# Mutating a nanobody against a Microvirga protease inhibitor

The starting design is a 122-residue nanobody with no reliably predicted position on its target, an AprI/Inh family metalloprotease inhibitor from Microvirga (possibly one domain of it). All structures and binding effects described here come from prediction rather than experiment.

Target: MISKDDPGPPAPSAGPAHESPPGVFTAPKRASSFAGSWRATDSKGVSCTIHLSSVSSLDLYKASISKCASESLRNVNTWSFSPDRIVLFSRGSEIAQLSGTEASLRGTLGTSGLALTMTR

Starting nanobody: DVQLVESGGGSVQAGGSLRLSCAASGRTSILRVMAWFRQAPGKEREFVVAIRRSDRRTSYADSVKGRFTISVDNAKDTVYLQMNSLKPEDTAVYYCAALARLSAYSPPIFYWGLGTQVTVSS

Numbering runs sequentially along each chain, not by an antibody scheme. Each variant is built from, and compared with, the baseline: the best design so far. Mutations are always in the binder.

## R to W at position 57, F to N at position 110

Binder R57 lies in CDR2 and F110 in CDR3, and neither has contacts we can assign. One loop gains an aromatic ring while the other loses one. The variant is a poorer predicted binder. Its placement is also uncertain, so contacts cannot explain why.

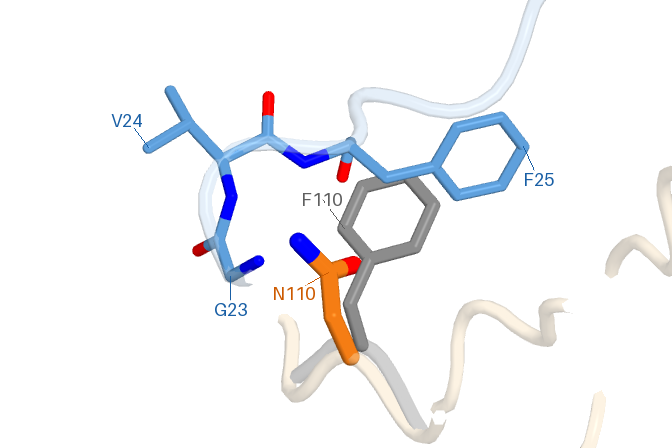
F to N at position 110 near target G23, V24 and F25, with the old side chain gray, the new one orange and target residues blue. Each close-up shows one of several predicted models, with close polar atoms joined by dashes; a bond that most other predictions lack is treated as absent in the text.

## S to T at position 59, F to L at position 110

These milder mutations add a methyl group in CDR2 and keep position 110 hydrophobic. The original residues have no known partners. The modelled interaction gets weaker, and no dependable binding mode emerges.

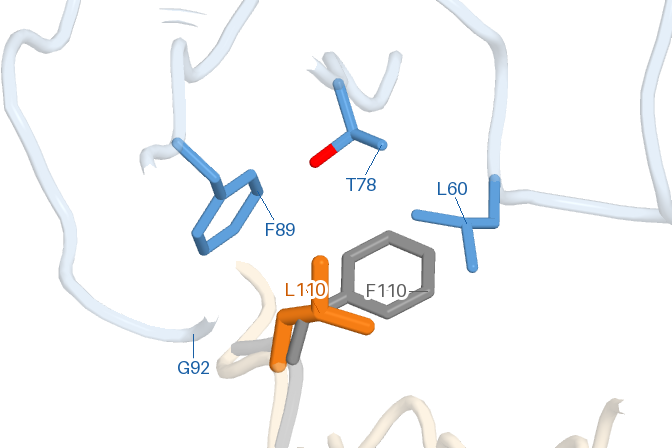
F to L at position 110, with target L60, T78, F89 and G92.

## R to G at position 57, S to Y at position 59

Two CDR2 residues without defined contacts change, one losing its side chain and the other gaining a ring. The result is a poorer predicted binder, still without a settled position.

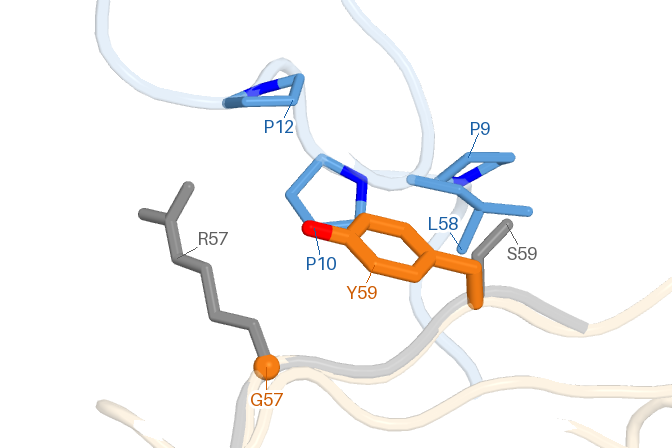
S to Y at position 59 and R to G at position 57, with target P9, P10, P12 and L58.

## R to G at position 32, L to Y at position 99

CDR1 loses a positive charge and CDR3 gains an aromatic group, both at sites with unknown partners. The modelled interaction weakens. With neither design reliably placed, the cause stays open.

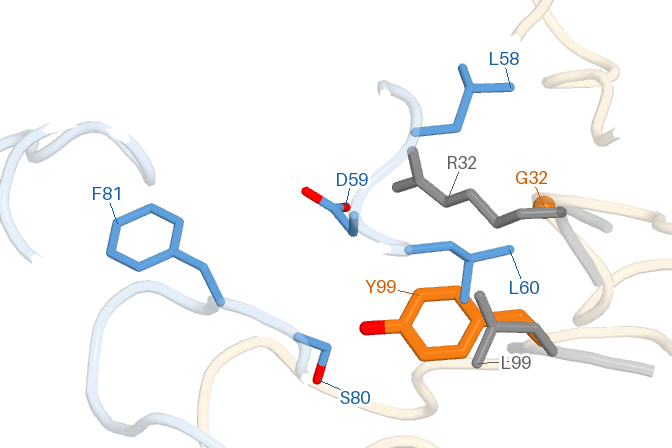
L to Y at position 99 and R to G at position 32, with target L58, D59, L60, S80 and F81.

## A to Y at position 50, T to I at position 58

Both mutations make CDR2 bulkier, replacing residues whose contacts cannot be read. This is a poorer predicted binder than the baseline, and its orientation remains unresolved.

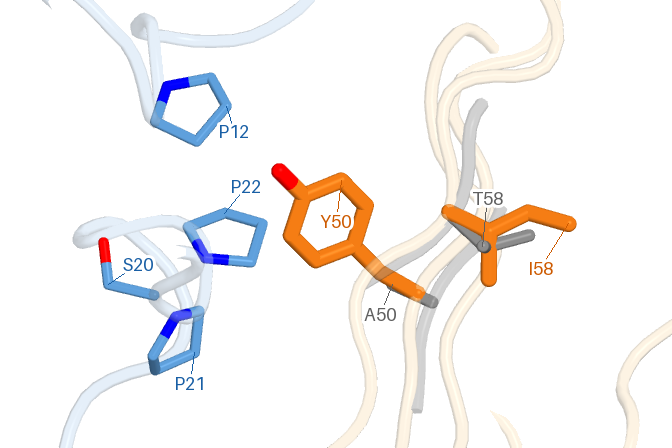
A to Y at position 50 and T to I at position 58, with target P12, S20, P21 and P22.

## Y to R at position 105, F to R at position 110

Two CDR3 aromatics, neither with an established partner, give way to positive charges. The modelled interaction gets weaker. The added charge does not bring a definite docking site.

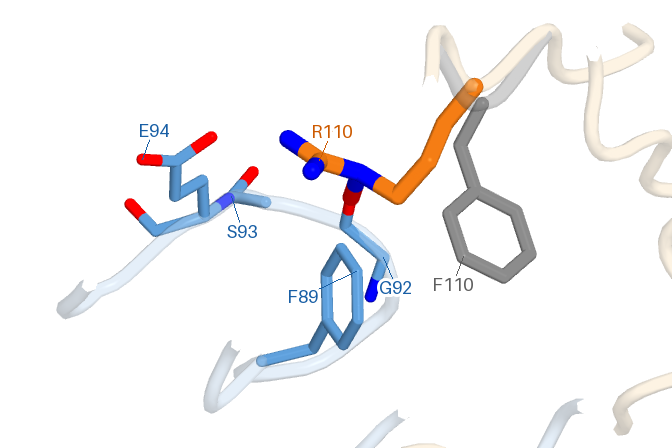
F to R at position 110, with target F89, G92, S93 and E94.

## R to E at position 57, L to I at position 99

A charge reverses in CDR2, and a hydrophobic CDR3 side chain changes its branching. Neither original has assignable contacts. The pair gives a poorer predicted binder, too uncertainly placed to interpret.

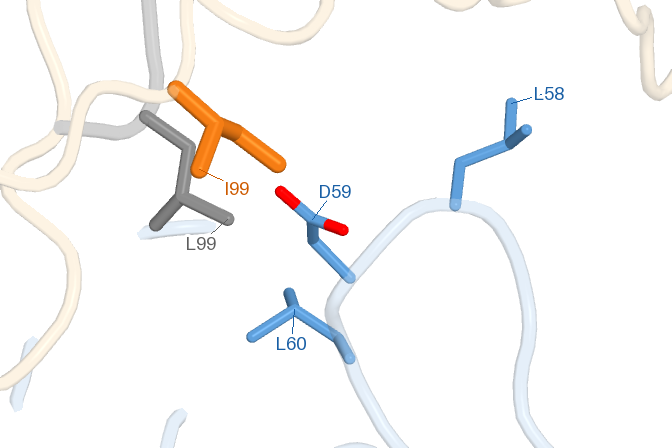
L to I at position 99, with target L58, D59 and L60.

## L to H at position 99, F to S at position 110

Polar side chains replace two hydrophobic CDR3 residues with undetermined contacts. The modelled interaction is weaker. Lost hydrophobic surface may matter, but there is no trustworthy interface to show it.

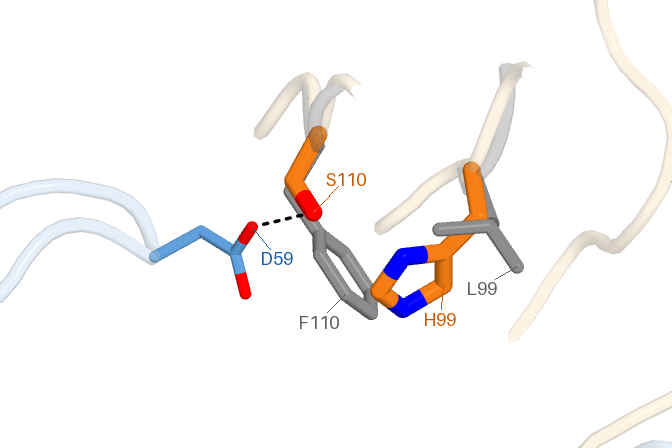
F to S at position 110 and L to H at position 99, with target D59.

## L to Y at position 99, F to V at position 110

At the same two sites, still without known partners, position 99 grows and position 110 shrinks. This too is a poorer predicted binder with no settled placement. Position 110 has always changed alongside another residue, so its own share is unknown.

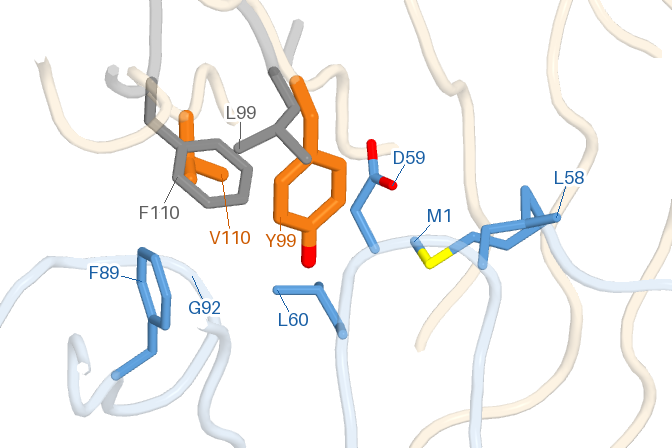
F to V at position 110 and L to Y at position 99, with target L58, D59, L60, F89 and G92.

## A to Y at position 104, P to L at position 108

CDR3 gains a ring at one site and loses a proline at another. Neither original residue has defined contacts. The modelled interaction gets much stronger, and this variant becomes the baseline.

The nanobody now has an interpretable position. Binder L108 rests against target D59 and makes a backbone hydrogen bond to target S80, while binder Y104 has no consistent contact. Proline restricts the backbone and lacks an amide hydrogen, so replacing it may let the loop meet the target strand containing S80. That points toward L108, although Y104 could help by shaping the loop.

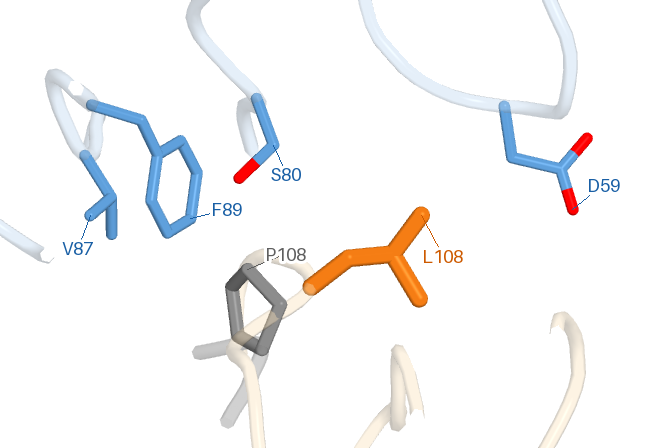
P to L at position 108, with target D59, S80, V87 and F89.

## A to H at position 50, R to Y at position 57

In the new baseline, binder A50 just grazes target L58, and binder R57 lies against that same leucine. With rings at both sites, the variant is a much poorer predicted binder.

The defined placement disappears. The rings may fit around target L58 less well than a small alanine and a flexible arginine, but this is a guess. Y104 and L108 stay, without these mutations.

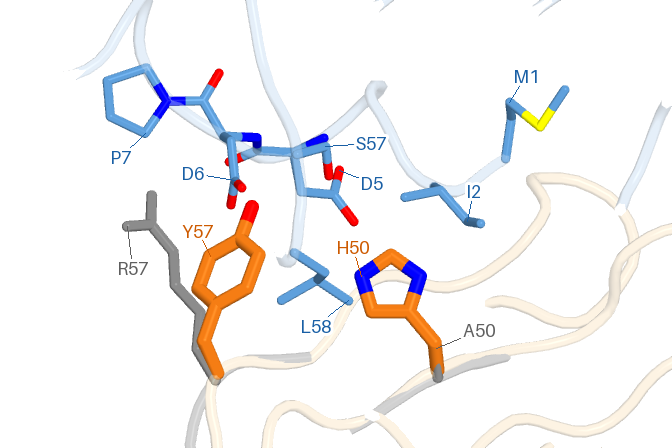
R to Y at position 57 and A to H at position 50, with target D5, D6, P7, S57 and L58.

## Y to S at position 104, L to P at position 108

Binder Y104 has no regular partner, whereas L108 touches target D59 and hydrogen-bonds to target S80. Introducing serine and restoring proline makes the modelled interaction far weaker.

The nanobody again lacks a reliable position. This fits the idea that proline obstructs the backbone contact, but both sites have changed together again, so the tyrosine may also matter.

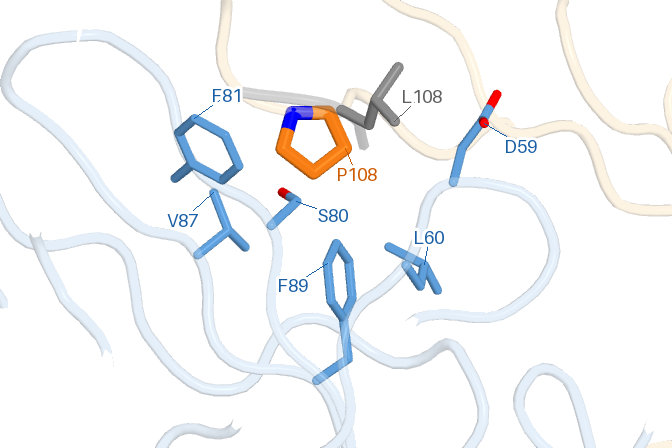
L to P at position 108, with target D59, L60, S80, F81, V87 and F89.

## S to V at position 29, I to R at position 109

Binder S29, in CDR1, has no lasting contact, and I109, in CDR3, only brushes target F89. The variant is a much better predicted binder, and both mutations join the baseline.

Binder R109 forms a salt bridge with target E94, while V29 still has no steady partner. The nanobody shifts: its R53 gains a salt bridge to target D5, and its Y105 leaves target P83. Trading a marginal hydrophobic contact for a complementary charge is a plausible explanation, though the shift and V29 may contribute.

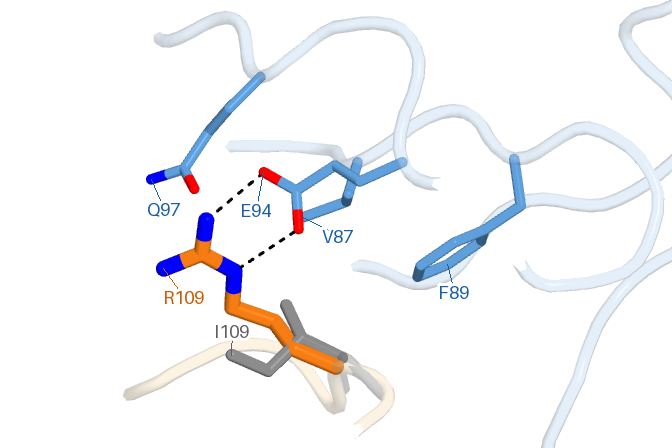
I to R at position 109, with target V87, F89, E94 and Q97.

## R to W at position 109, F to T at position 110

Binder R109 pairs with target E94, and F110 nestles against target L60, F89 and G92. After both are replaced, the modelled interaction gets much weaker.

Binder W109 touches target E94 but cannot offer an opposite charge. Binder T110 hydrogen-bonds to the backbone of target G92 and makes a backbone hydrogen bond with E94, but loses the hydrophobic contacts. As the nanobody shifts, its V33, F37 and R52 gain contacts with target D59, G92 and L58, respectively. The binder R53 bridge to target D5 and the binder P107 contact with target S82 disappear. The new contacts apparently cannot replace the lost charge pairs and aromatic packing.

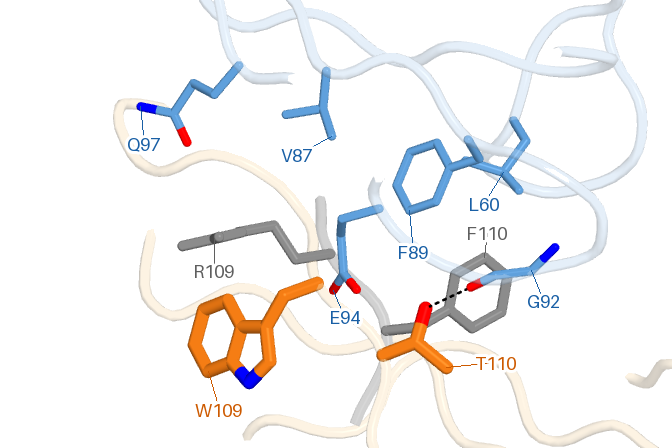
F to T at position 110 and R to W at position 109, with target L60, V87, F89, G92, E94 and Q97.

## R to F at position 101, Y to V at position 104

Both CDR3 residues face the target's N-terminal loop. Binder R101 forms a salt bridge with target D6, and Y104 now lies against target P7 and P10. The mutations yield a poorer predicted binder.

Binder F101 contacts target P9 instead, and V104 only skims target P9 and P10. Binder R52 gains contact with target L58, but R53 loses its bridge to target D5. This acidic, proline-rich stretch probably suits positive charge and a broad ring at 104, since aromatic faces stack well on proline.

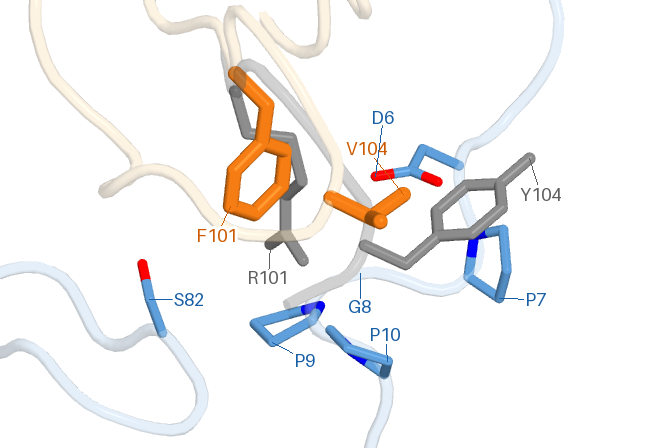
Y to V at position 104 and R to F at position 101, with target D6, P7, G8, P9 and P10.

## A to Y at position 50, R to N at position 52

In CDR2, binder A50 lightly touches target L58, and R52 forms a salt bridge with target D59. The modelled interaction becomes much weaker.

Binder Y50 presses against target L58, and N52 touches and hydrogen-bonds to target D59, without the charge pairing. The nanobody moves, and its V33, R45 and R53 lose their interactions with target L58, S93 and D5, respectively. Bulk at 50 may displace the binder, consistent with the earlier histidine and tyrosine variants, but losing the arginine could be just as important.

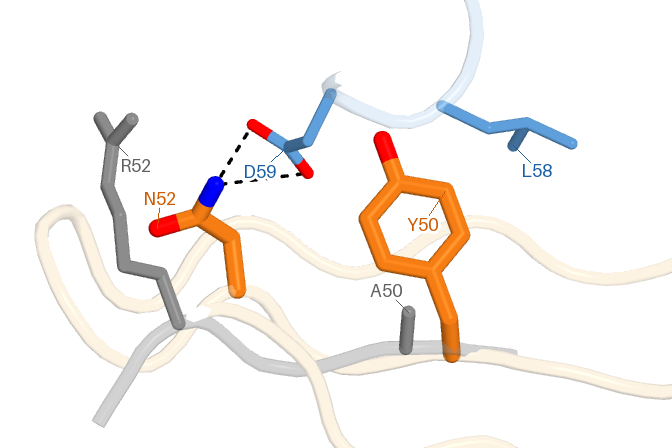
R to N at position 52 and A to Y at position 50, with target L58 and D59.

## I to L at position 30, F to D at position 110

Binder I30, in CDR1, leans on target D6, while F110 covers target L60, F89 and G92. This variant is a far poorer predicted binder.

No dependable placement survives. Aspartate is the likelier cause, because it would put negative charge on a hydrophobic patch near target E94. The subtler change at 30 cannot be excluded.

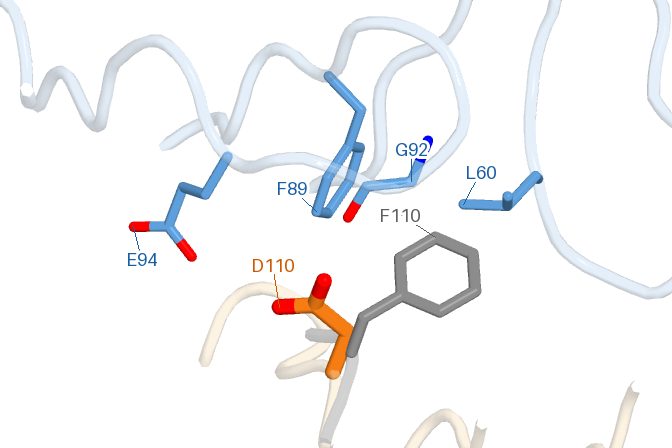
F to D at position 110, with target L60, F89, G92 and E94.

## The resulting design

The best design carries S to V at position 29, A to Y at position 104, P to L at position 108 and I to R at position 109. It is a much better predicted binder than the start, with moderate confidence in its interface.

Final nanobody: DVQLVESGGGSVQAGGSLRLSCAASGRTVILRVMAWFRQAPGKEREFVVAIRRSDRRTSYADSVKGRFTISVDNAKDTVYLQMNSLKPEDTAVYYCAALARLSYYSPLRFYWGLGTQVTVSS

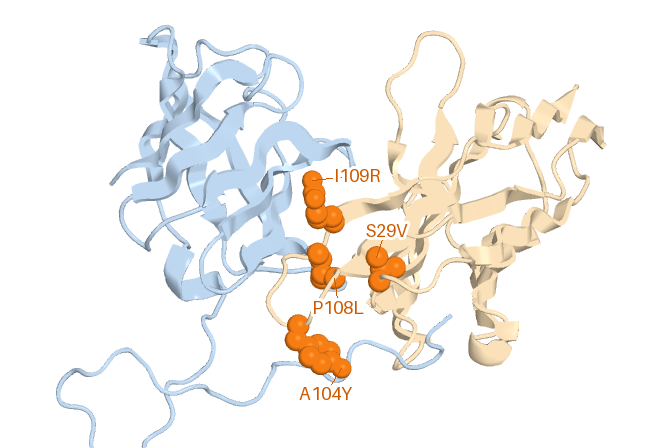
The whole final complex, with the target pale blue, the binder pale orange and side chains that differ from the start as orange spheres.

## What the target wants from a binder

The predictions favor a CDR3 that lies against the target's strands. Binder P107 meets target F81, S82, R85 and V87, and L108 makes the backbone hydrogen bond to target S80. Binder F110 supplies a large hydrophobic ring for target L60 and F89, with L99 also touching target L60. Aromatics at binder 104 and 105 suit the target's N-terminal prolines.

They also favor arginines facing the target's acids: binder R109 at target E94, R53 at D5, R101 at D6, R52 at D59, and R32 at both D6 and D59. The framework adds a reversed pair, binder E44 with target R91. Binder V33, R57 and S59 surround target L58.

The predictions argue against proline at binder 108, small polar or acidic residues at 110, rings at 50, and removing the arginines at 52, 101 or 109. Because every variant changes two residues, these preferences are inferences from paired mutations and their modelled contacts.